User: The target is phospholipase D from a Chlamydiia bacterium, possibly just one domain of it.

Target sequence: MKLIALLIISAFLSAAEVQTYMSPSENVEKALVDAIQNEKKGIKVAIYTFTNKRIAKALVDAKNRGVAVEVLVDPFSVKLGGAVSTLLDADVPVYVYIPEGKNCWTSILHHKFCLFEEMKGVWTGSYNFTYKAENSNSENAVLITGDEAGYQKFDNEFNTLKSNRTEVVTKKEKTPTIKGND

Starting nanobody, numbered sequentially along the chain: QVQLQESGGGLVQAGGSLRLSCTTSGLIDLIYATSWFRQAPGEEREFVGAIHVIVGVIDYADSVKGRFTISRDNAKNTFYLQMNSLKTEDTAVYYCAARLYDPSGSGGSPQYWGQGTQVTVSS

In silico complex, binder last:
């Protein structure tokens, strides 16, 4: 009874863990790639700027292992091209966030988070998936595990954004363009 | 830095048509969206419509849907507001605006405005 109660209290007191990373002094890219490599069920990514090809390759490798991978980006990442093209070449679903109405004037998808379904992990912070975020900008990232309510809140956010006005990015059509006179 | 210059304003009868032009120059490769706004005397500036440059999606204010069309000429770095079935309520100074990507990722994207062009719709 007392030992079981102590174990229950201990598990309850340690329900959430946070691993922290700082760039450029630490290898944040490796930490994120390791988290992606360890996930066995599903990965959801919401990211403003995605140019880092090692992170893109890790997501492709996860898809090839049978992990469900979905990526939601700002139009800026589609303009930049390289990592999004890598994902599309491997048939990873990529969605682009499109603000409605006057929000085109004021809004962007500024998230920088990943969700790891099996570990119920939330990766978040200031770290864009870019060479600059790894090597020159001062950035932070955290991996939060053991917080089911927090995980669900981020998952709801991802699903809400995906169900709102988004376009599926495809290799055949390329990025839709406004060519009113062409 | 982006510069914007409107042209094509003037006087037009109700039911008529008018096309506004906005020529862009400078760091135009960083443009995220281009927009039209309007301001009647004593009113706040009102959103008319916008183009998301990369993805090509166009949005309109409800008050102008079906009457106004936004388009772009890639060769001239110019975008247009075609205004059909004009009403006296459309009388305003029309502004074009550009919003740039913020490469820092702060979300405080730089915004640039034209000087405005007067549109007057008479009955």
């Amino acid at each position: 009874m007392k030992l079981i109660a102590l174990l229950i209290i201990s598990a309850f007191l340690s329900a959430a863990e946070v691993q922290t990373y700082m760039s450029p002094s630490e290898n944040v890219e490796k930490a994120l790639v390791d988290a992606i490599q360890n996930e066995k069920k599903g990965i959801k990514v919401a990211i403003y700027t995605f140019t880092n090809k090692r992170i893109a390759k890790a997501l492709v490798d996860a898809k090839n292992r049978g992990v469900a991978v979905e990526v939601l980006v700002d139009p800026f990442s589609v303009k930049l091209g390289g990592a999004v093209s890598t994902l599309l070449d491997a048939d990873v679903p990529v969605y682009v966030y499109i603000p409605e109405g006057k929000n085109c004037w004021t809004s962007i998808l500024h998230h920088k988070f990943c969700l790891f379904e099996e570990m119920k992990g939330v990766w978040t912070g200031s770290y864009n998936f870019t060479y600059k975020a790894e090597n020159s900008n001062s950035e932070n990232a955290v991996l939060i595990t053991g917080d089911e309510a927090g995980y669900q809140k981020f998952d709801n956010e991802f699903n809400t954004l995906k169900s709102n006005r988004t376009e599926v990015v495809t290799k055949k059509e390329k990025t839709p363009t406004i060519k009113g006179n062409d | 830095q982006v510069q914007l210059q409107e042209s094509g304003g003037g006087l037009v009868q109700a039911g008529g048509s008018l096309r506004l032009s906005c020529t862009t120059s400078g760091l135009i490769d960083l443009i995220y969206a281009t927009s039209w706004f309007r301001q009647a005397p004593g009113e706040e500036r009102e959103f008319v419509g916008a183009i998301h440059v990369i993805v090509g999606v166009i949005d309109y204010a409800d008050s102008v849907k079906g009457r106004f069309t936004i388009s772009r000429d890639n060769a001239k770095n110019t975008f247009y507001l075609q205004m059909n079935s004009l009403k006296t309520e459309d009388t305003a100074v029309y502004y074009c605006a550009a919003r740039l990507y913020d490469p820092s990722g702060s979300g405080g994207s730089p915004q640039y405005w034209g000087q405005g062009t007067q549109v007057t719709v008479s009955s």

Advisor: All structures and binding changes here are computed predictions, not measurements.

User: Will the target be bound less tightly after V55N?

Advisor: Yes, far less tightly, according to the prediction. In the parent, V55 of CDR2 rests against target I98. Asparagine puts a polar amide at that hydrophobic contact, which probably suits it poorly, but the variant has no reliable pose to confirm this. The parent stays.

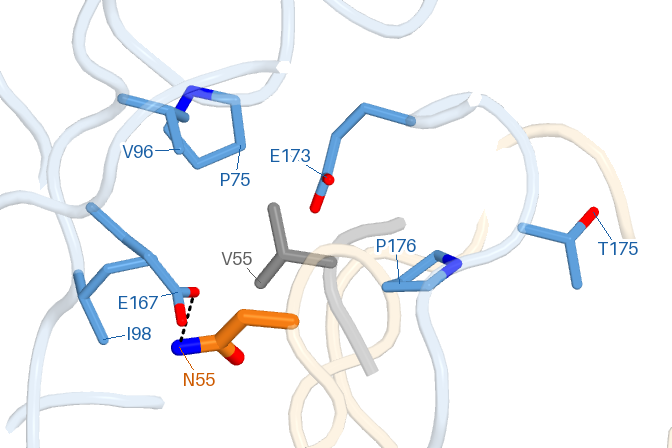
V55N near target V96, I98 and P176, with the old side chain gray, the new one orange and target residues blue. Dashes in these pictures mark polar contacts in a single prediction; the discussion ignores those that don't recur across predictions.

User: Y32F+V57D: keep or toss, binding-wise?

Advisor: Either, as predicted binding hardly changes, so the parent stays. The pose shifts, and CDR1 residue 32 moves from target I108 to W105. CDR2 residue 57 leaves target I98 for W105 too, bringing its new negative charge close to target E167. New contacts, including a hydrogen bond from binder Y101 to target D74, may offset that repulsion.

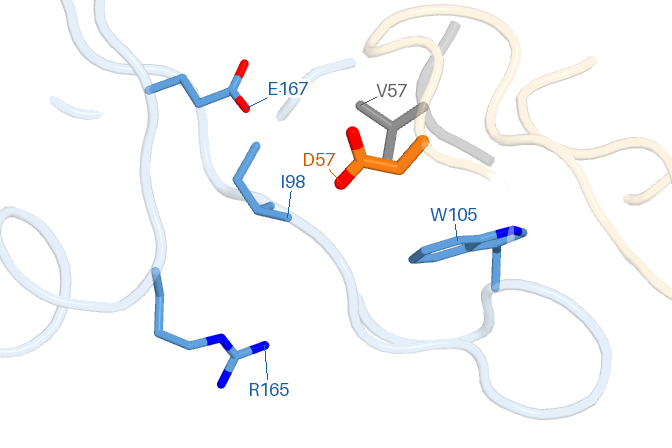
V57D with target I98, W105, R165 and E167.

User: After I51Y+D59E, does binding go down?

Advisor: Yes, it is predicted to fall, and the pair is dropped. In CDR2, I51 has no stable target contact, while D59 forms a salt bridge with target R165 and a hydrogen bond to the target's G101 backbone. The longer glutamate might misplace the charge, or tyrosine might crowd the loop. Without a dependable pose, the cause stays open.

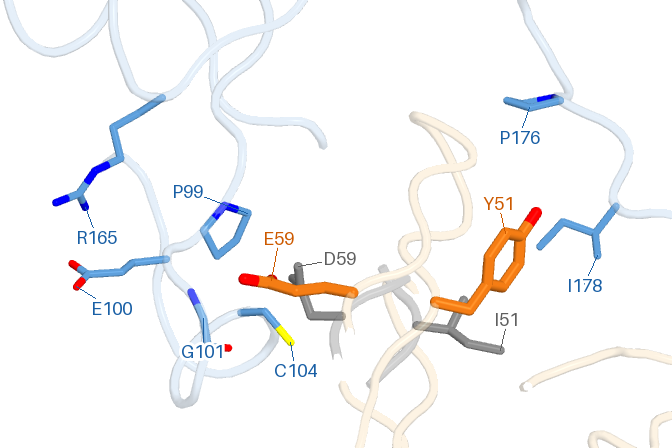
I51Y+D59E near target E100, G101 and R165.

User: Will S106Y loosen the hold on the target?

Advisor: No, the modelled hold is about equally tight. S106 in CDR3 only grazes target H110, and the tyrosine finds no lasting partner, so its ring seems to add nothing. Binder Y32 gains a hydrogen bond to target D74, without evident benefit. The parent is unchanged.

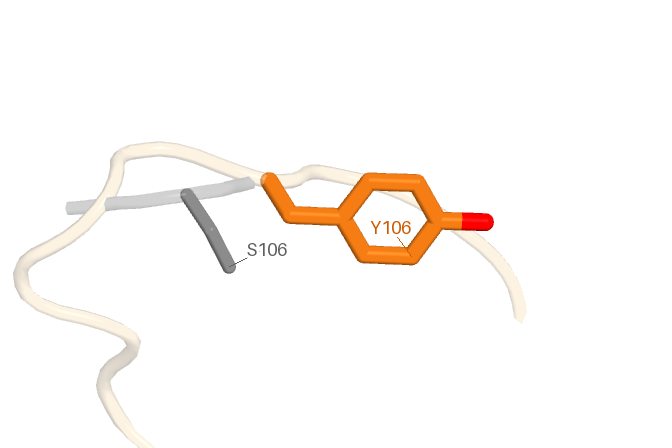
S106Y, with the old binder laid onto the new pose and no target residue close enough to draw.

User: Keep or toss Y32R+Y101W?

Advisor: Keep; predicted binding improves, and this becomes the parent. In a shifted pose, residue 32 trades its contact with target I108 for a hydrogen bond to the target's W105 backbone. In CDR3, W101 retains the tyrosine's contacts with target F76 and K79 and also reaches P75. A broader ring plausibly covers that patch better, though this pair cannot separate the two contributions.

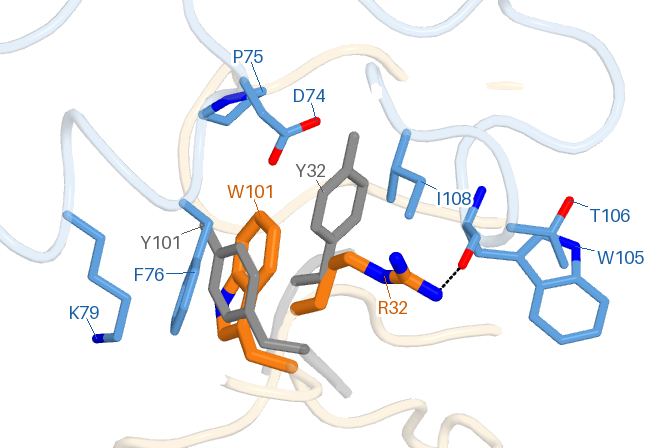
Y32R+Y101W with target P75, F76, K79, W105 and I108.

User: Does binding drop with P103S+S104D?

Advisor: No, it stays about level in the prediction, so the pair is not carried forward. In CDR3, serine preserves the proline's backbone hydrogen bond to target T49 and its contact with F76. Residue 104, previously at the fringe, gains a salt bridge with target K132 and a backbone hydrogen bond to H110. Exposed charge pairs often yield little because water competes for them, which may apply here.

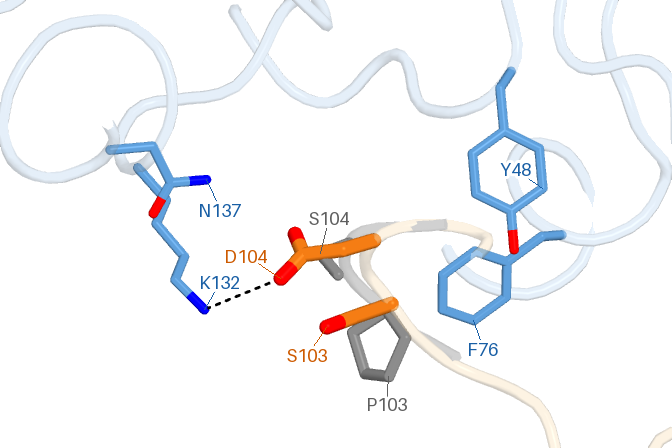
P103S+S104D with target Y48, F76 and K132.

User: Will the target be held less tightly after V55T+P103L?

Advisor: Yes, the prediction is for weaker binding, and the parent stays. T55 still touches target P75 and I98 but loses P176. L103 remains against target F76 but lacks the backbone hydrogen bond to T49. New salt bridges to target K79 and K102 apparently do not compensate. A polar group at 55 may again be unwelcome, though either substitution could be responsible.

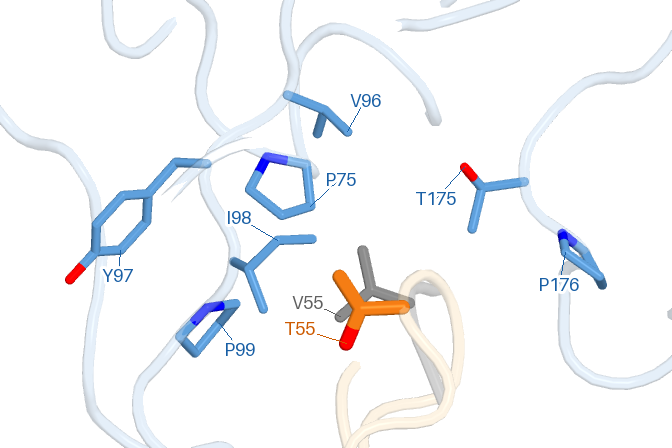
V55T with target P75, I98 and P176.

User: Q111F: keep or toss?

Advisor: Either; computed binding is essentially unaffected, so glutamine stays. Both side chains at this CDR3 position lie against target W105. Binder F37 and W113 already meet that tryptophan in the starting design, so another aromatic ring may have little to add.

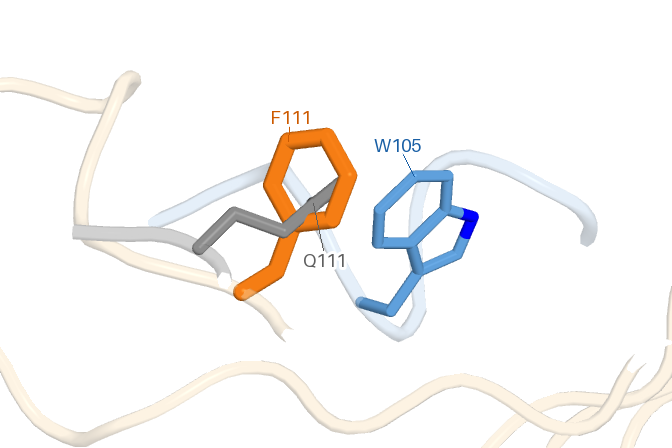
Q111F beside target W105.

User: After I54P, is binding going down?

Advisor: Yes, steeply in the prediction, so it is discarded. I54 in CDR2 leans on target P75 and K79, whereas proline touches V78 and K79 in a shifted pose. Binder D59 also loses target G101. Proline restricts the backbone and removes an amide hydrogen, so it probably reshapes the loop.

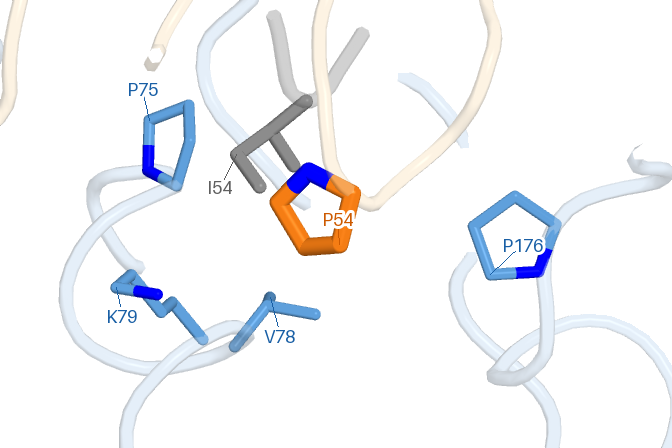
I54P with target P75, V78 and K79.

User: Will binding be less tight after L100G+Q111R?

Advisor: No, it is predicted to be tighter, making this the new parent. R111 still lies along target W105 and now also donates a hydrogen bond to its backbone, which phenylalanine's side chain cannot do. Binder R32 gains a salt bridge with target D74. Neither leucine nor glycine at CDR3 position 100 contacts the target steadily, but glycine might let the loop settle, so the credit belongs to the pair.

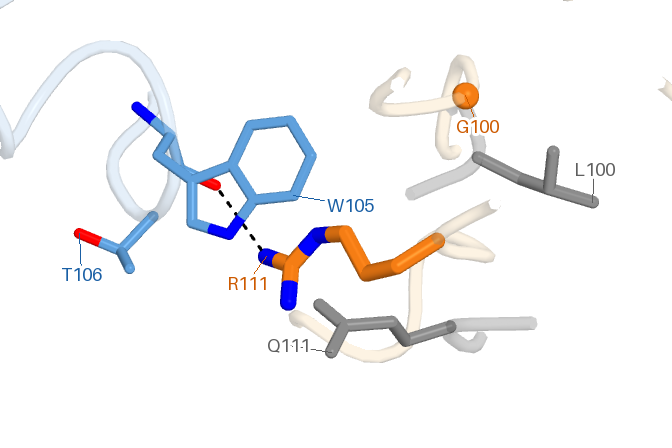
L100G+Q111R with target W105 and T106.

User: Is I28T+R32F one to keep or toss?

Advisor: Toss; modelled binding worsens sharply. CDR1 residue 28 has no consistent target contact before or after. F32 cannot form the salt bridge with target D74 and instead meets P75, F76 and K79, the patch used by binder W101. The pose shifts, W101 loses target P75, and binder R99 loses its hydrogen bond to target W105. Lost charge and competition between rings are plausible causes, though I28T may contribute.

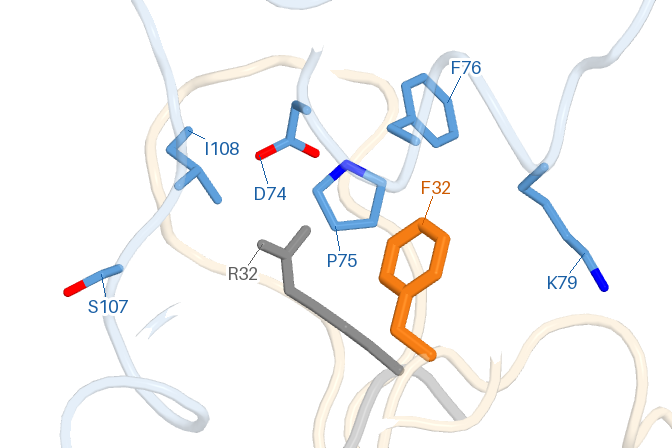
R32F with target D74, P75, F76 and K79.

User: Does binding decline with W101Y+S104D?

Advisor: Yes, it is expected to decline, so the parent stays. Tyrosine keeps target F76 and K79 but no longer reaches P75, while D104 again pairs with target K132. Since S104D earlier belonged to a neutral pair, the smaller ring is the likelier cause.

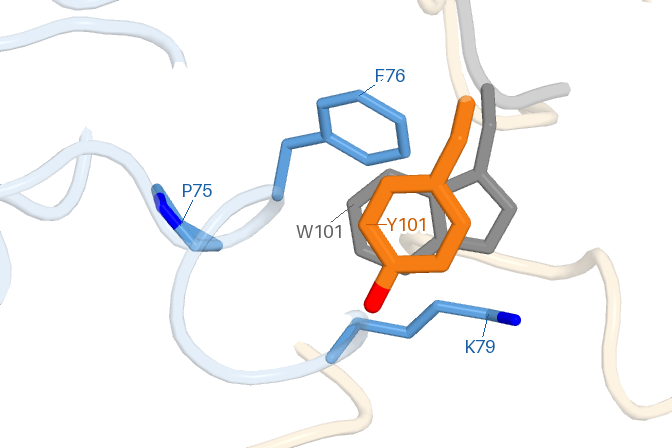
W101Y with target P75, F76 and K79.

User: Will the target be bound less tightly after T34L?

Advisor: No, more tightly in the prediction, and this becomes the parent. Neither side chain at this CDR1 position makes steady contact with the target. Yet binder A50 gains target C104, and binder H52 now touches target P99 and hydrogen bonds to its backbone. Position 34 usually faces a nanobody's core, so leucine may fill it better and help position CDR2.

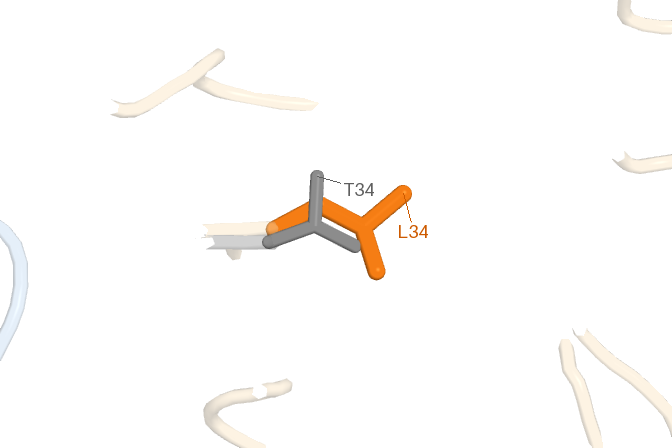
T34L, with no target residue close enough to draw.

User: S35H+R99N: keep or toss?

Advisor: Toss; predicted binding is far worse. R99 in CDR3 hydrogen bonds to the target backbone at C104, W105, T106 and S107, while the shorter asparagine merely brushes W105. CDR1 residue 35 touches target W105 in both forms. The pose shifts and the binder's R32 salt bridge disappears. Losing arginine's reach and multiple donors probably matters most, but the bulkier histidine could also interfere.

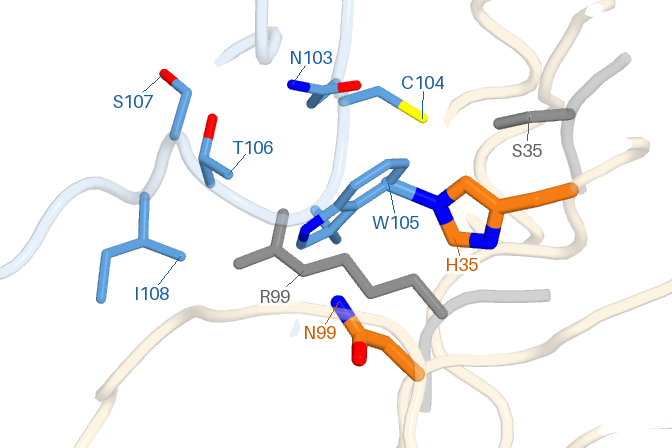
S35H+R99N with target C104, W105, T106 and S107.

User: After W101I, does binding go down?

Advisor: Yes, the computed drop is large, so tryptophan stays. Like tyrosine, isoleucine touches target F76 and K79 but misses P75. The pose shifts, and binder F47 and A50 both lose target C104. This lone substitution suggests that hydrophobicity is not enough at 101 and that the broad, flat ring matters.

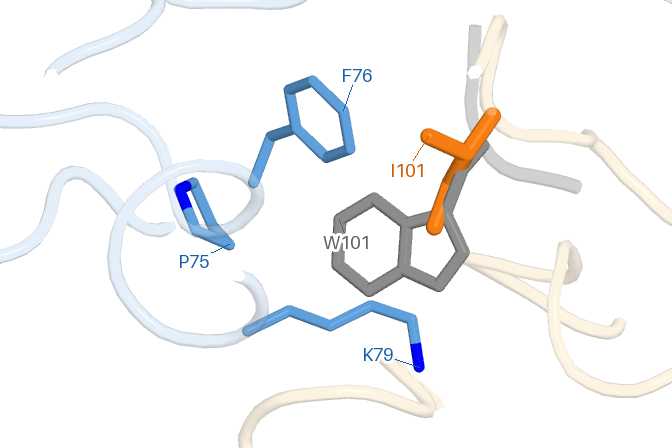
W101I with target P75, F76 and K79.

User: Will D59P+D102S weaken the hold?

Advisor: Yes, the modelled hold weakens, and the pair is dropped. Proline gives up the salt bridge with target R165 and only skims P99 and G101. CDR3 residue 102 keeps its hydrogen bond to target Y48, which uses the binder's backbone. The pose shifts and binder R32 loses target D74. The contacts point toward D59P without isolating it.

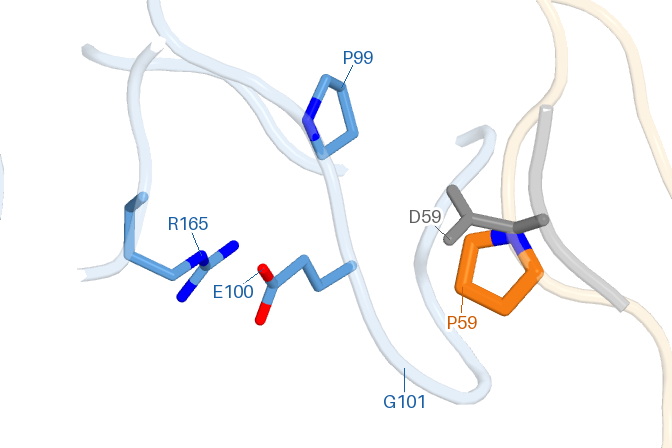
D59P with target P99, G101 and R165.

User: R32K+A98N: keep or toss?

Advisor: Toss; predicted binding falls a long way. Lysine retains the positive charge but loses the salt bridge with target D74, making only glancing contact with W105 and I108. In CDR3, residue 98 loses its faint contact with target W105. The pose shifts, and binder H52 loses its hydrogen bond to target P99. Arginine's forked tip may be needed, or asparagine may crowd the base of CDR3.

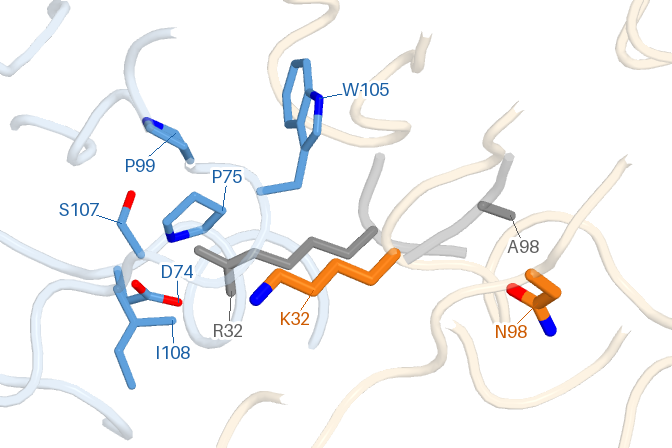
R32K+A98N with target D74, W105 and I108.

User: Which design is best overall?

Advisor: The one carrying Y32R+T34L+L100G+Y101W+Q111R. It is predicted to bind far better than the start, with moderate confidence in the interface.

Final sequence: QVQLQESGGGLVQAGGSLRLSCTTSGLIDLIRALSWFRQAPGEEREFVGAIHVIVGVIDYADSVKGRFTISRDNAKNTFYLQMNSLKTEDTAVYYCAARGWDPSGSGGSPRYWGQGTQVTVSS

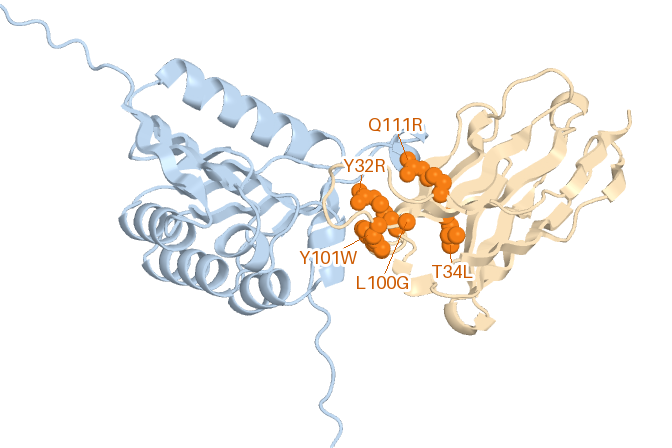
The whole final complex, with the target pale blue, the binder pale orange and side chains that differ from the start as orange spheres.

User: What does this target want from a binder?

Advisor: The predictions favor surrounding target W105, using binder S35, F37, A97 and W113, with arginines at 99 and 111 donating hydrogen bonds to the nearby target backbone. They also favor tryptophan at 101 across target P75, F76 and K79, arginine at 32 for target D74, and aspartate at 59 for target R165. Much of the support for these charged residues comes from paired substitutions.

In CDR2, they favor hydrophobic I54 against target V78 and K79, V55 against target V96 and I98, and H52 at target P99. Leucine at 34 appears to help indirectly, and glycine at 100 may too.

The predictions argue against polar residues at 55, proline at 54, smaller side chains at 101, and probably any replacement that breaks the bonds made by R32, D59 or R99. Extra rings at 106 or 111 and a salt bridge from 104 bring no evident predicted gain.